# Tuning a minibinder against NIF3

The starting design is an 89-residue helical minibinder that rests its third and fourth helices against NGG1p interacting factor NIF3 from Auritidibacter.

Target sequence: MSYAVIVIYVPTENAEAVRDALAEAVGPIGEYYGASFTSQGTGRFTPLPGAAPAIGEVARAEEVAEDRIEMMAPIDKARAAVQAALAVHPYEQPAYHIIPVSTLEDFRE

Starting design: GERRRLAEGLVEAMSSRGLSEEERERAAEEAERRIVEYIDRNGDSEEEKERKKRVLRNIAAGMRASRRRKRSRETARNVVALLERLLSQ

Predicted structure:
């Protein structure tokens, strides 16, 4: 089974919705449901002309307290999991990545 | 089926045009209540019922947080699929 780590950035106050959407779409892996890691930091961006910012003003740099959520998923569930997270995300274009990863299974003899 | 209709009902309540903000919120609360009643009718354990209600509440909160953006048909379908999955056994 091939895996990826889904990474999504979200304002801290909205993180639970995104985390739950991811967990529900991924489902259990082995004996655990919703296994993920979250770190906190500062998201920084400047909306450009033509943006419809949910936070801040065009051409003004913004700093927002954000959660960086990591959740591992089977590759074949990654698209649906990200779609679920984006559907409940406060930003129109949130930052996210899907990072293919190896596990021990990929290094067997 | 019933799960899809319930999910579509919540998405529709959150997106209804022609309603005031307060009317939309009342419709969304009613749609959420119907989903809670569905969760309570199922044979899940009490712990699983509470988990599903918590997840529902968080998903609905996320939908409210994104309300200012127009929800595309694709996004609406994705929320319906997410809610249907939550309600499945």
């Amino acid at each position: 089974m091939s895996y990826a780590v889904i990474v999504i950035y979200v304002p801290t106050e909205n993180a639970e919705a995104v985390r739950d959407a991811l967990a529900e779409a991924v489902g259990p892996i082995g004996e655990y449901y919703g296994a993920s890691f979250t770190s906190q930091g500062t998201g920084r961006f400047t909306p450009l002309p033509g943006a419809a910012p949910a936070i801040g003003e065009v051409a003004r740099a913004e700093e927002v307290a954000e959660d960086r959520i990591e959740m591992m998923a089977p590759i074949d569930k990654a698209r649906a999991a990200v779609q679920a997270a984006l559907a409940v995300h406060p930003y129109e274009q949130p930052a996210y990545h899907i990072i293919p990863v190896s596990t021990l299974e990929d290094f067997r003899e | 089926g019933e799960r899809r209709r319930l999910a579509e009902g919540l998405v529709e309540a959150m997106s209804s045009r022609g309603l005031s903000e307060e009317e939309r919120e009342r419709a969304a609360e009613e749609a959420e209540r119907r989903i809670v009643e569905y969760i309570d009718r199922n044979g899940d354990s009490e712990e699983e019922k509470e988990r599903k209600k918590r997840v529902l509440r968080n998903i609905a909160a996320g939908m409210r947080a994104s309300r200012r953006r127009k929800r595309s048909r694709e996004t609406a379908r994705n929320v319906v699929a997410l809610l249907e999955r939550l309600l499945s056994q």

Every structure and binding outcome here comes from prediction, and none has been measured.

On binder helix 3, Arg51 forms a salt bridge with target Glu24 and a hydrogen bond with target Tyr33, while Val55 and Asn58 lie against target Asp20. Farther along, binder Arg69 hydrogen-bonds to the backbone of target Pro90.

On helix 4, Glu74 and Asn78 meet target Gln83, and Thr75 touches target Ala87. Binder Leu82 sits among the target's Ala21, Glu24 and Ala84, and binder Arg85 and Leu86 converge on the same glutamate. Each variant is built on and compared with the incumbent, the best design so far.

## I59V and L86Q

Together, I59V and L86Q make predicted binding far weaker. Binder Ile59 originally grazes target Val88, while Leu86 leans on target Glu24 and hydrogen-bonds to it through the binder backbone. The variant cannot be placed reliably, and the pair does not separate the two effects.

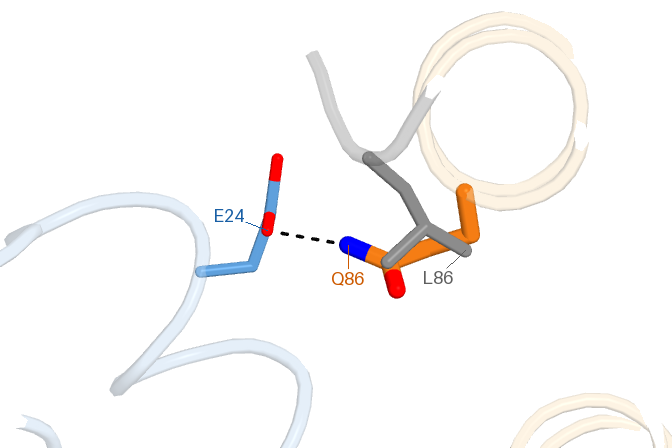
L86Q beside target Glu24, with the old side chain in gray, the new one in orange and the target in blue. The close-ups each come from a single predicted structure, whose polar contacts are dashed; only those that persist from model to model count as bonds in the text.

## V55H and L82I

The variant with V55H and L82I is a much poorer predicted binder. Histidine adds bulk beside target Asp20, and isoleucine moves a branch point where leucine fits against target Ala21, Glu24 and Ala84. Either could spoil the fit, but no dependable complex emerges to show how.

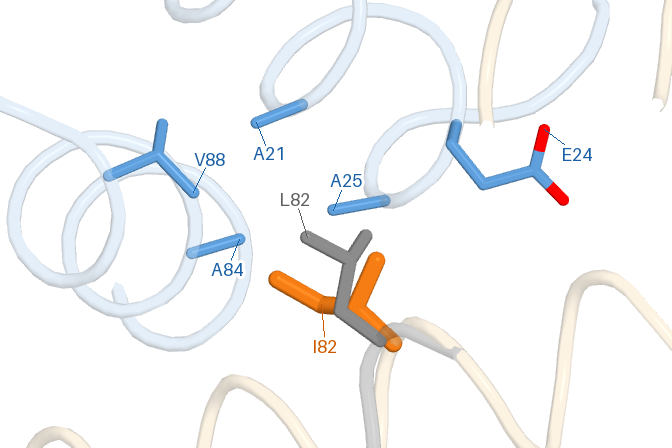
L82I laid onto the incumbent's pose, among target Ala21, Glu24, Ala25, Ala84 and Val88.

## L86I

L86I underperforms badly in silico. Isoleucine is as hydrophobic as the leucine resting on target Glu24, yet the binder loses its well-defined placement. Shape probably matters here, since isoleucine branches closer to the backbone.

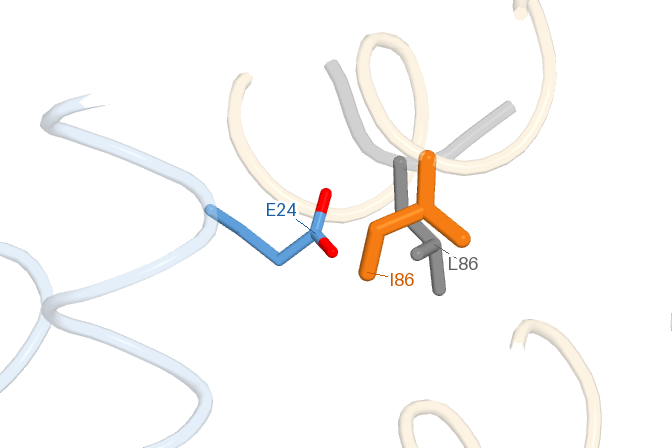
L86I next to target Glu24.

## V55S

V55S is expected to hurt. Valine sits firmly against target Asp20, whereas the smaller serine only brushes Asp20 and Glu24, suggesting that lost packing outweighs added polarity. Binder Glu74 also loses its hydrogen bond to target Gln83.

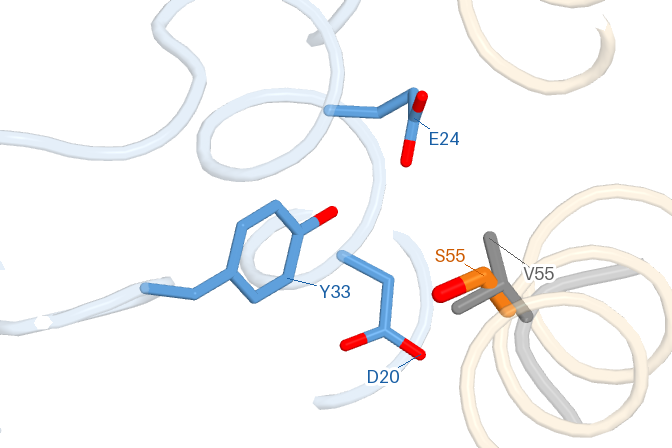
V55S with target Asp20, Glu24 and Tyr33.

## N58K

Predicted binding is far weaker with N58K. Asparagine nestles against target Glu16 and Asp20 and hydrogen-bonds to the latter. Lysine complements their charge but yields no convincing complex, perhaps because it is too long for the space.

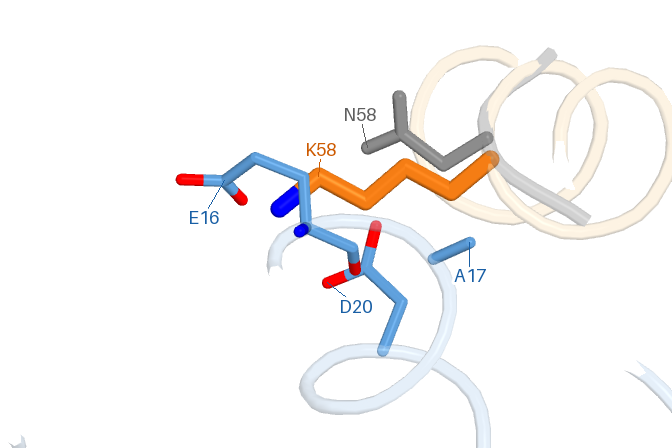
N58K laid onto the incumbent's pose, near target Glu16, Ala17 and Asp20.

## L86K

L86K is predicted to be strongly deleterious. Lysine could in principle pair with target Glu24, but the binder finds no reliable position. The charge seems a poor substitute for leucine's fit against that residue.

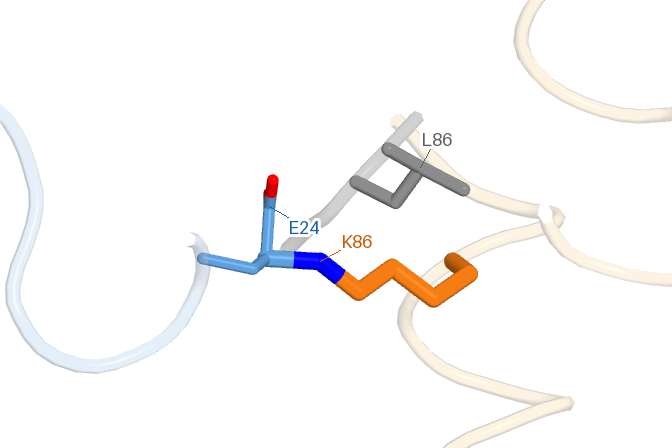
L86K alongside target Glu24.

## N58R

N58R gives a far poorer predicted binder. No credible arrangement replaces asparagine's contacts with target Glu16 and Asp20. As with lysine, the likely problem is size, despite the attractive charge.

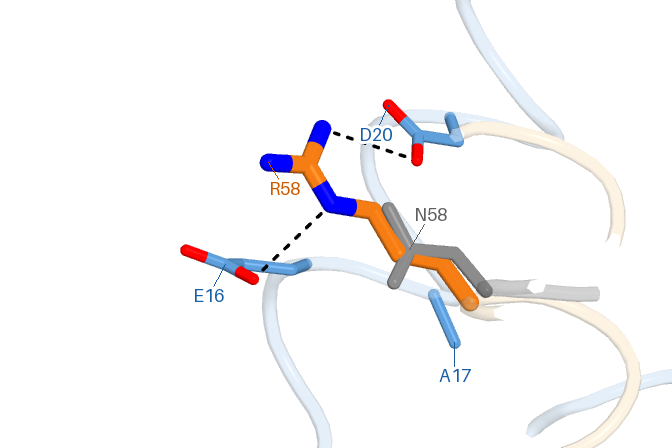
N58R with target Glu16, Ala17 and Asp20.

## L86D

With L86D, predicted binding weakens sharply. A short acid replaces the leucine beside target Glu24, and the binding mode becomes uncertain. Repulsion may contribute, but isoleucine and lysine fare badly too, so the common cause appears to be the loss of leucine.

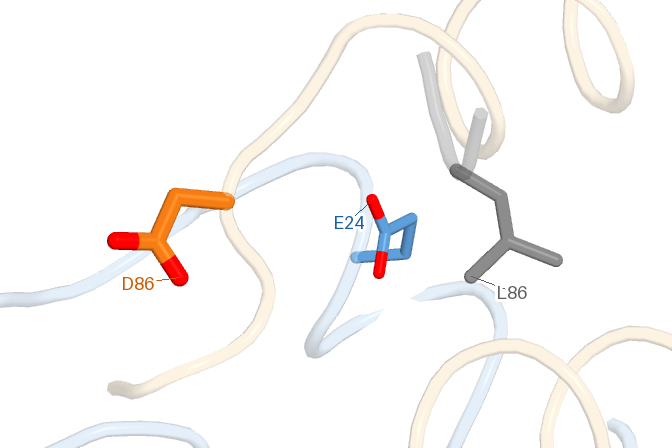
L86D laid onto the incumbent's pose, beside target Glu24.

## R54A

R54A underperforms in silico. Arginine and alanine both only skim target Asp20, so the local contacts do not explain the drop. Elsewhere, binder Arg85 stops resting against target Glu24.

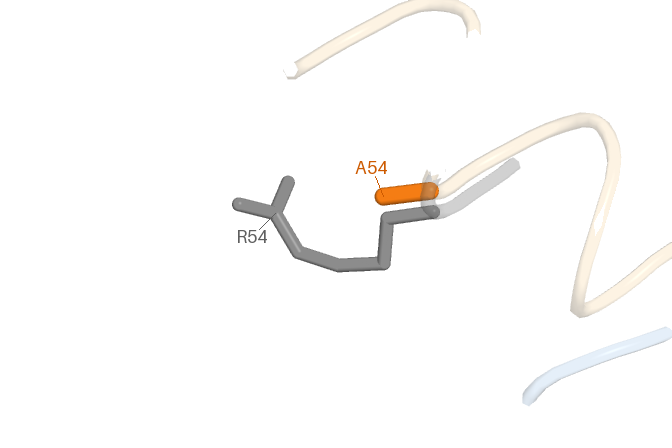
R54A, with no target residue close enough to draw.

## I59N

I59N is expected to hurt a great deal. Isoleucine has only a light contact with target Val88, yet the asparagine variant has no trustworthy placement. A hydrophobic side chain here may support the binder's own helical packing.

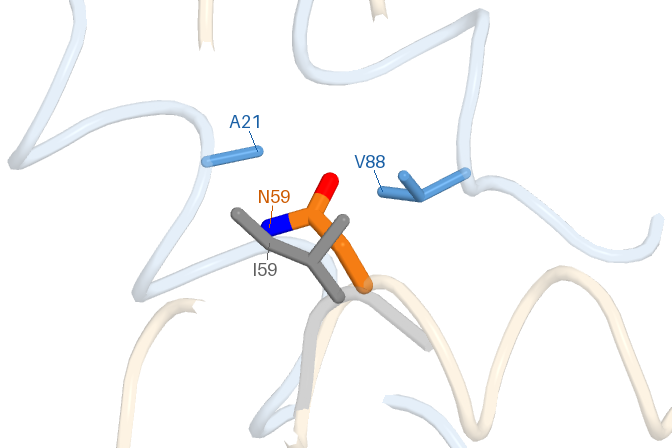
I59N laid onto the incumbent's pose, near target Ala21 and Val88.

## N58S and G62D

Combining N58S with G62D is predicted to be highly deleterious. Serine shortens the side chain facing target Asp20, while aspartate adds bulk and charge where glycine just reaches target Ala17 and Val88. The modelled complex is unreliable, and this pair alone cannot assign the blame.

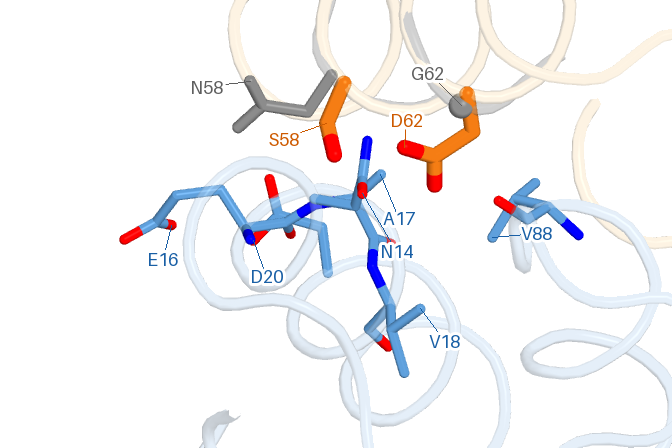
N58S and G62D laid onto the incumbent's pose, with target Asn14, Glu16, Ala17, Val18, Asp20 and Val88.

## R85V

R85V makes a poorer predicted binder. Arginine lies against target Glu24 and Ala25 and hydrogen-bonds to the Glu24 backbone. Valine hardly reaches Glu24, and binder Leu86 loses its backbone hydrogen bond as well. These losses apparently outweigh any relief from removing a positive charge near target Lys77. The starting design remains the incumbent.

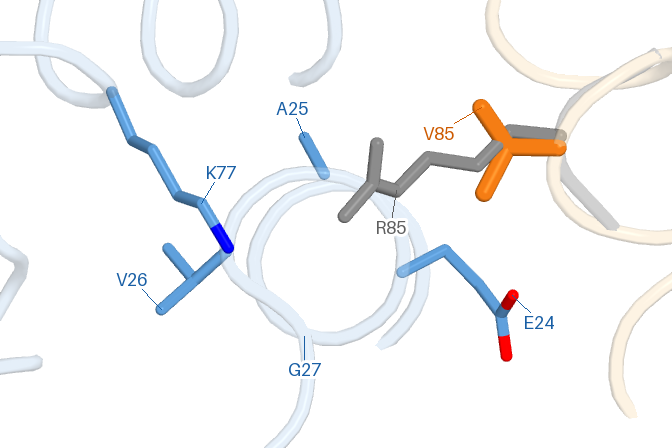
R85V with target Glu24, Ala25, Val26, Gly27 and Lys77.

## N58S

On its own, N58S outperforms the starting design in silico and becomes the incumbent. Serine keeps the packing and hydrogen bond with target Asp20 and adds hydrogen bonds to the backbone of target Glu16 and Ala17. Binder Arg54 also gains a salt bridge to Glu16.

A small hydroxyl side chain plausibly lets the helices sit more snugly. The result also points to G62D as the damaging half of the earlier pair.

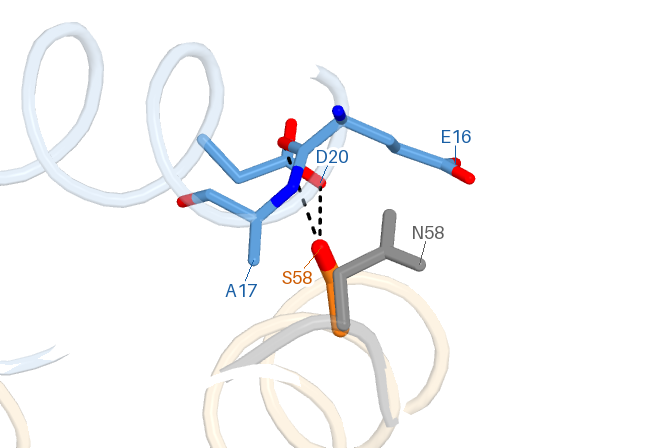
N58S facing target Glu16, Ala17 and Asp20.

## D40E

D40E is predicted to be neutral. The position lies on binder helix 2, where neither acid makes lasting contact with the target, and the mutation is not kept.

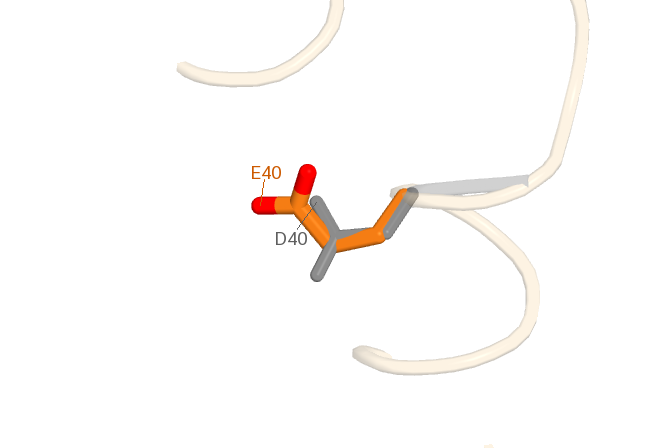
D40E, with no target residue near enough to show.

## R68D and N78I

Predicted binding is stronger with R68D and N78I, and both join N58S in the incumbent. Binder position 68 has no stable target contact before or after. Ile78 keeps asparagine's contact with target Gln83 and extends to Ala84, whose methyl group suits a hydrophobic partner.

Nearby, binder Arg69 now touches target Ala54, and binder Lys70 meets target Ala87 and hydrogen-bonds to the backbone of target Leu86. Binder Glu74 gives up its hydrogen bond to Gln83. The pair alone does not establish which mutation matters.

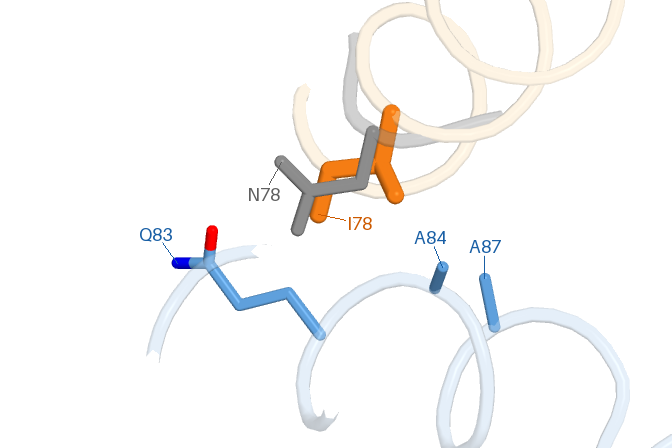
N78I with target Gln83, Ala84 and Ala87.

## R51W and S58N

Pairing R51W with the reversion S58N produces a much poorer predicted binder. Tryptophan loses arginine's links to target Glu24 and Tyr33 and hydrogen-bonds to target Glu16 instead. Asn58 trades serine's network for a bond to the backbone of target Glu13. The new partners, along with lost packing at binder Arg69, Lys70 and Leu82, suggest that the whole binder shifts.

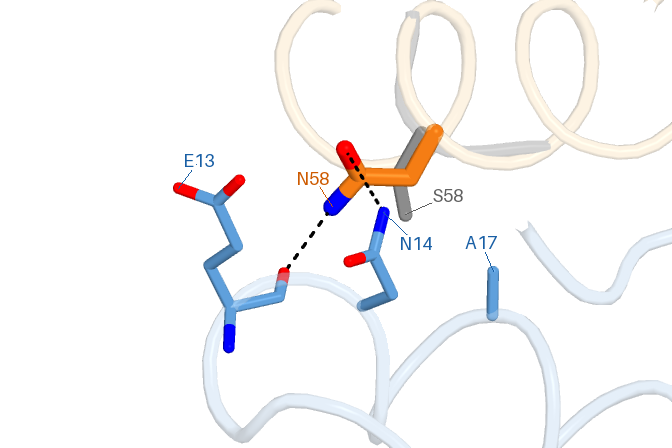
S58N with the old binder laid onto the new pose, near target Glu13, Asn14 and Ala17.

## L82F and R85N

The combination of L82F and R85N is expected to hurt severely. Phenylalanine brings a large ring where leucine fits among target Ala21, Glu24, Ala25 and Ala84, and asparagine lacks arginine's reach toward the Glu24 backbone. Crowding and lost contact are both plausible, but the complex is too uncertain to tell.

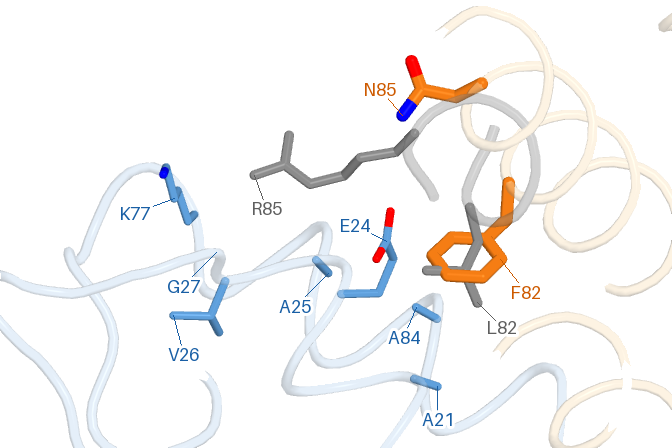
L82F and R85N with target residues including Ala21, Glu24, Ala25, Lys77 and Ala84.

## D68R

The reversion D68R leaves predicted binding essentially unchanged, so the incumbent keeps Asp68. Neither side chain holds on to the target, and binder Arg69, Lys70 and Arg85 shed some packing at little apparent cost. Because this variant retains Ile78, it points to N78I as the source of the earlier gain.

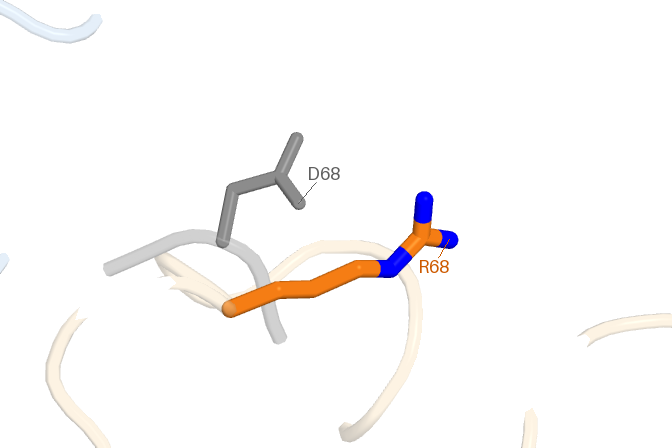
D68R, with no target residue within drawing range.

## S58H and Q89R

The variant carrying S58H and Q89R underperforms by a wide margin in silico. Binder position 89 stays clear of the interface with either residue. Histidine touches and hydrogen-bonds to target Glu16 and Asp20, but serine's bonds to the target backbone disappear. Binder Arg54 loses its salt bridges to both acids, and binder Arg85 slips off target Ala25. Bulk at position 58 is a plausible cause, though it is not tested alone here.

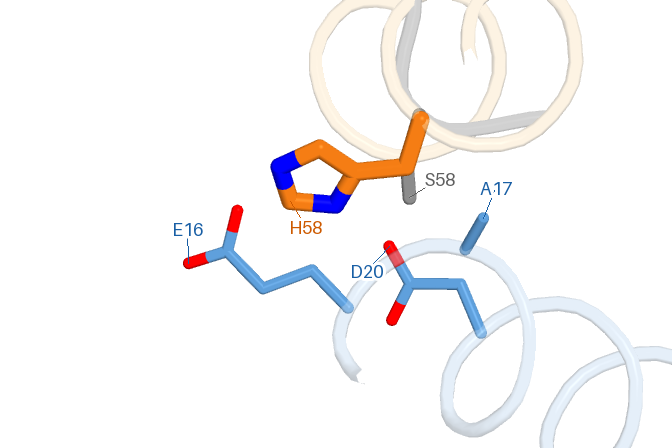
S58H beside target Glu16, Ala17 and Asp20.

## The final design

The best design carries N58S, R68D and N78I. It is a far better predicted binder than the start, with a confidently modelled interface.

Final sequence: GERRRLAEGLVEAMSSRGLSEEERERAAEEAERRIVEYIDRNGDSEEEKERKKRVLRSIAAGMRASRDRKRSRETARIVVALLERLLSQ

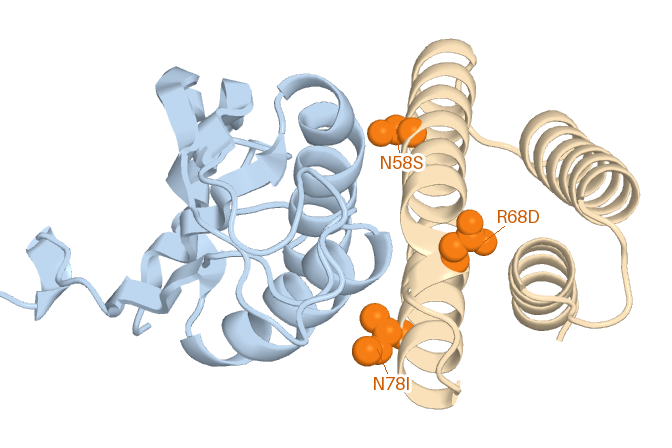
The final complex, with the target in pale blue, the binder in pale orange and the N58S, R68D and N78I side chains as orange spheres.

## What NIF3 wants from a binder

Along binder helix 3, the predictions favor positive charge with room to reach the target's acids: Arg51 for Glu24, and Arg54 for Glu16 and Asp20. Binder position 58 does best with a small hydrogen-bonding serine that reaches the target backbone, supported by Val55, Ile59 and Gly62. Farther on, binder Ser66, Arg69 and Lys70 hydrogen-bond to the target backbone between Leu86 and Tyr91.

On helix 4, they favor well-fitted aliphatic side chains: Ile78 against target Gln83 and Ala84, Leu82 on the target's alanine-rich patch, and Leu86 against target Glu24. Binder Arg85 is worth keeping for its reach to the Glu24 backbone, despite nearby target Lys77.

The predictions argue against long side chains at binder position 58, aspartate at 62, asparagine at 59, trimming Arg54, Val55 or Arg85, and replacing the binder's Leu86 even with isoleucine. On this acidic surface, a complementary charge is expected to help only where the side chain also fits.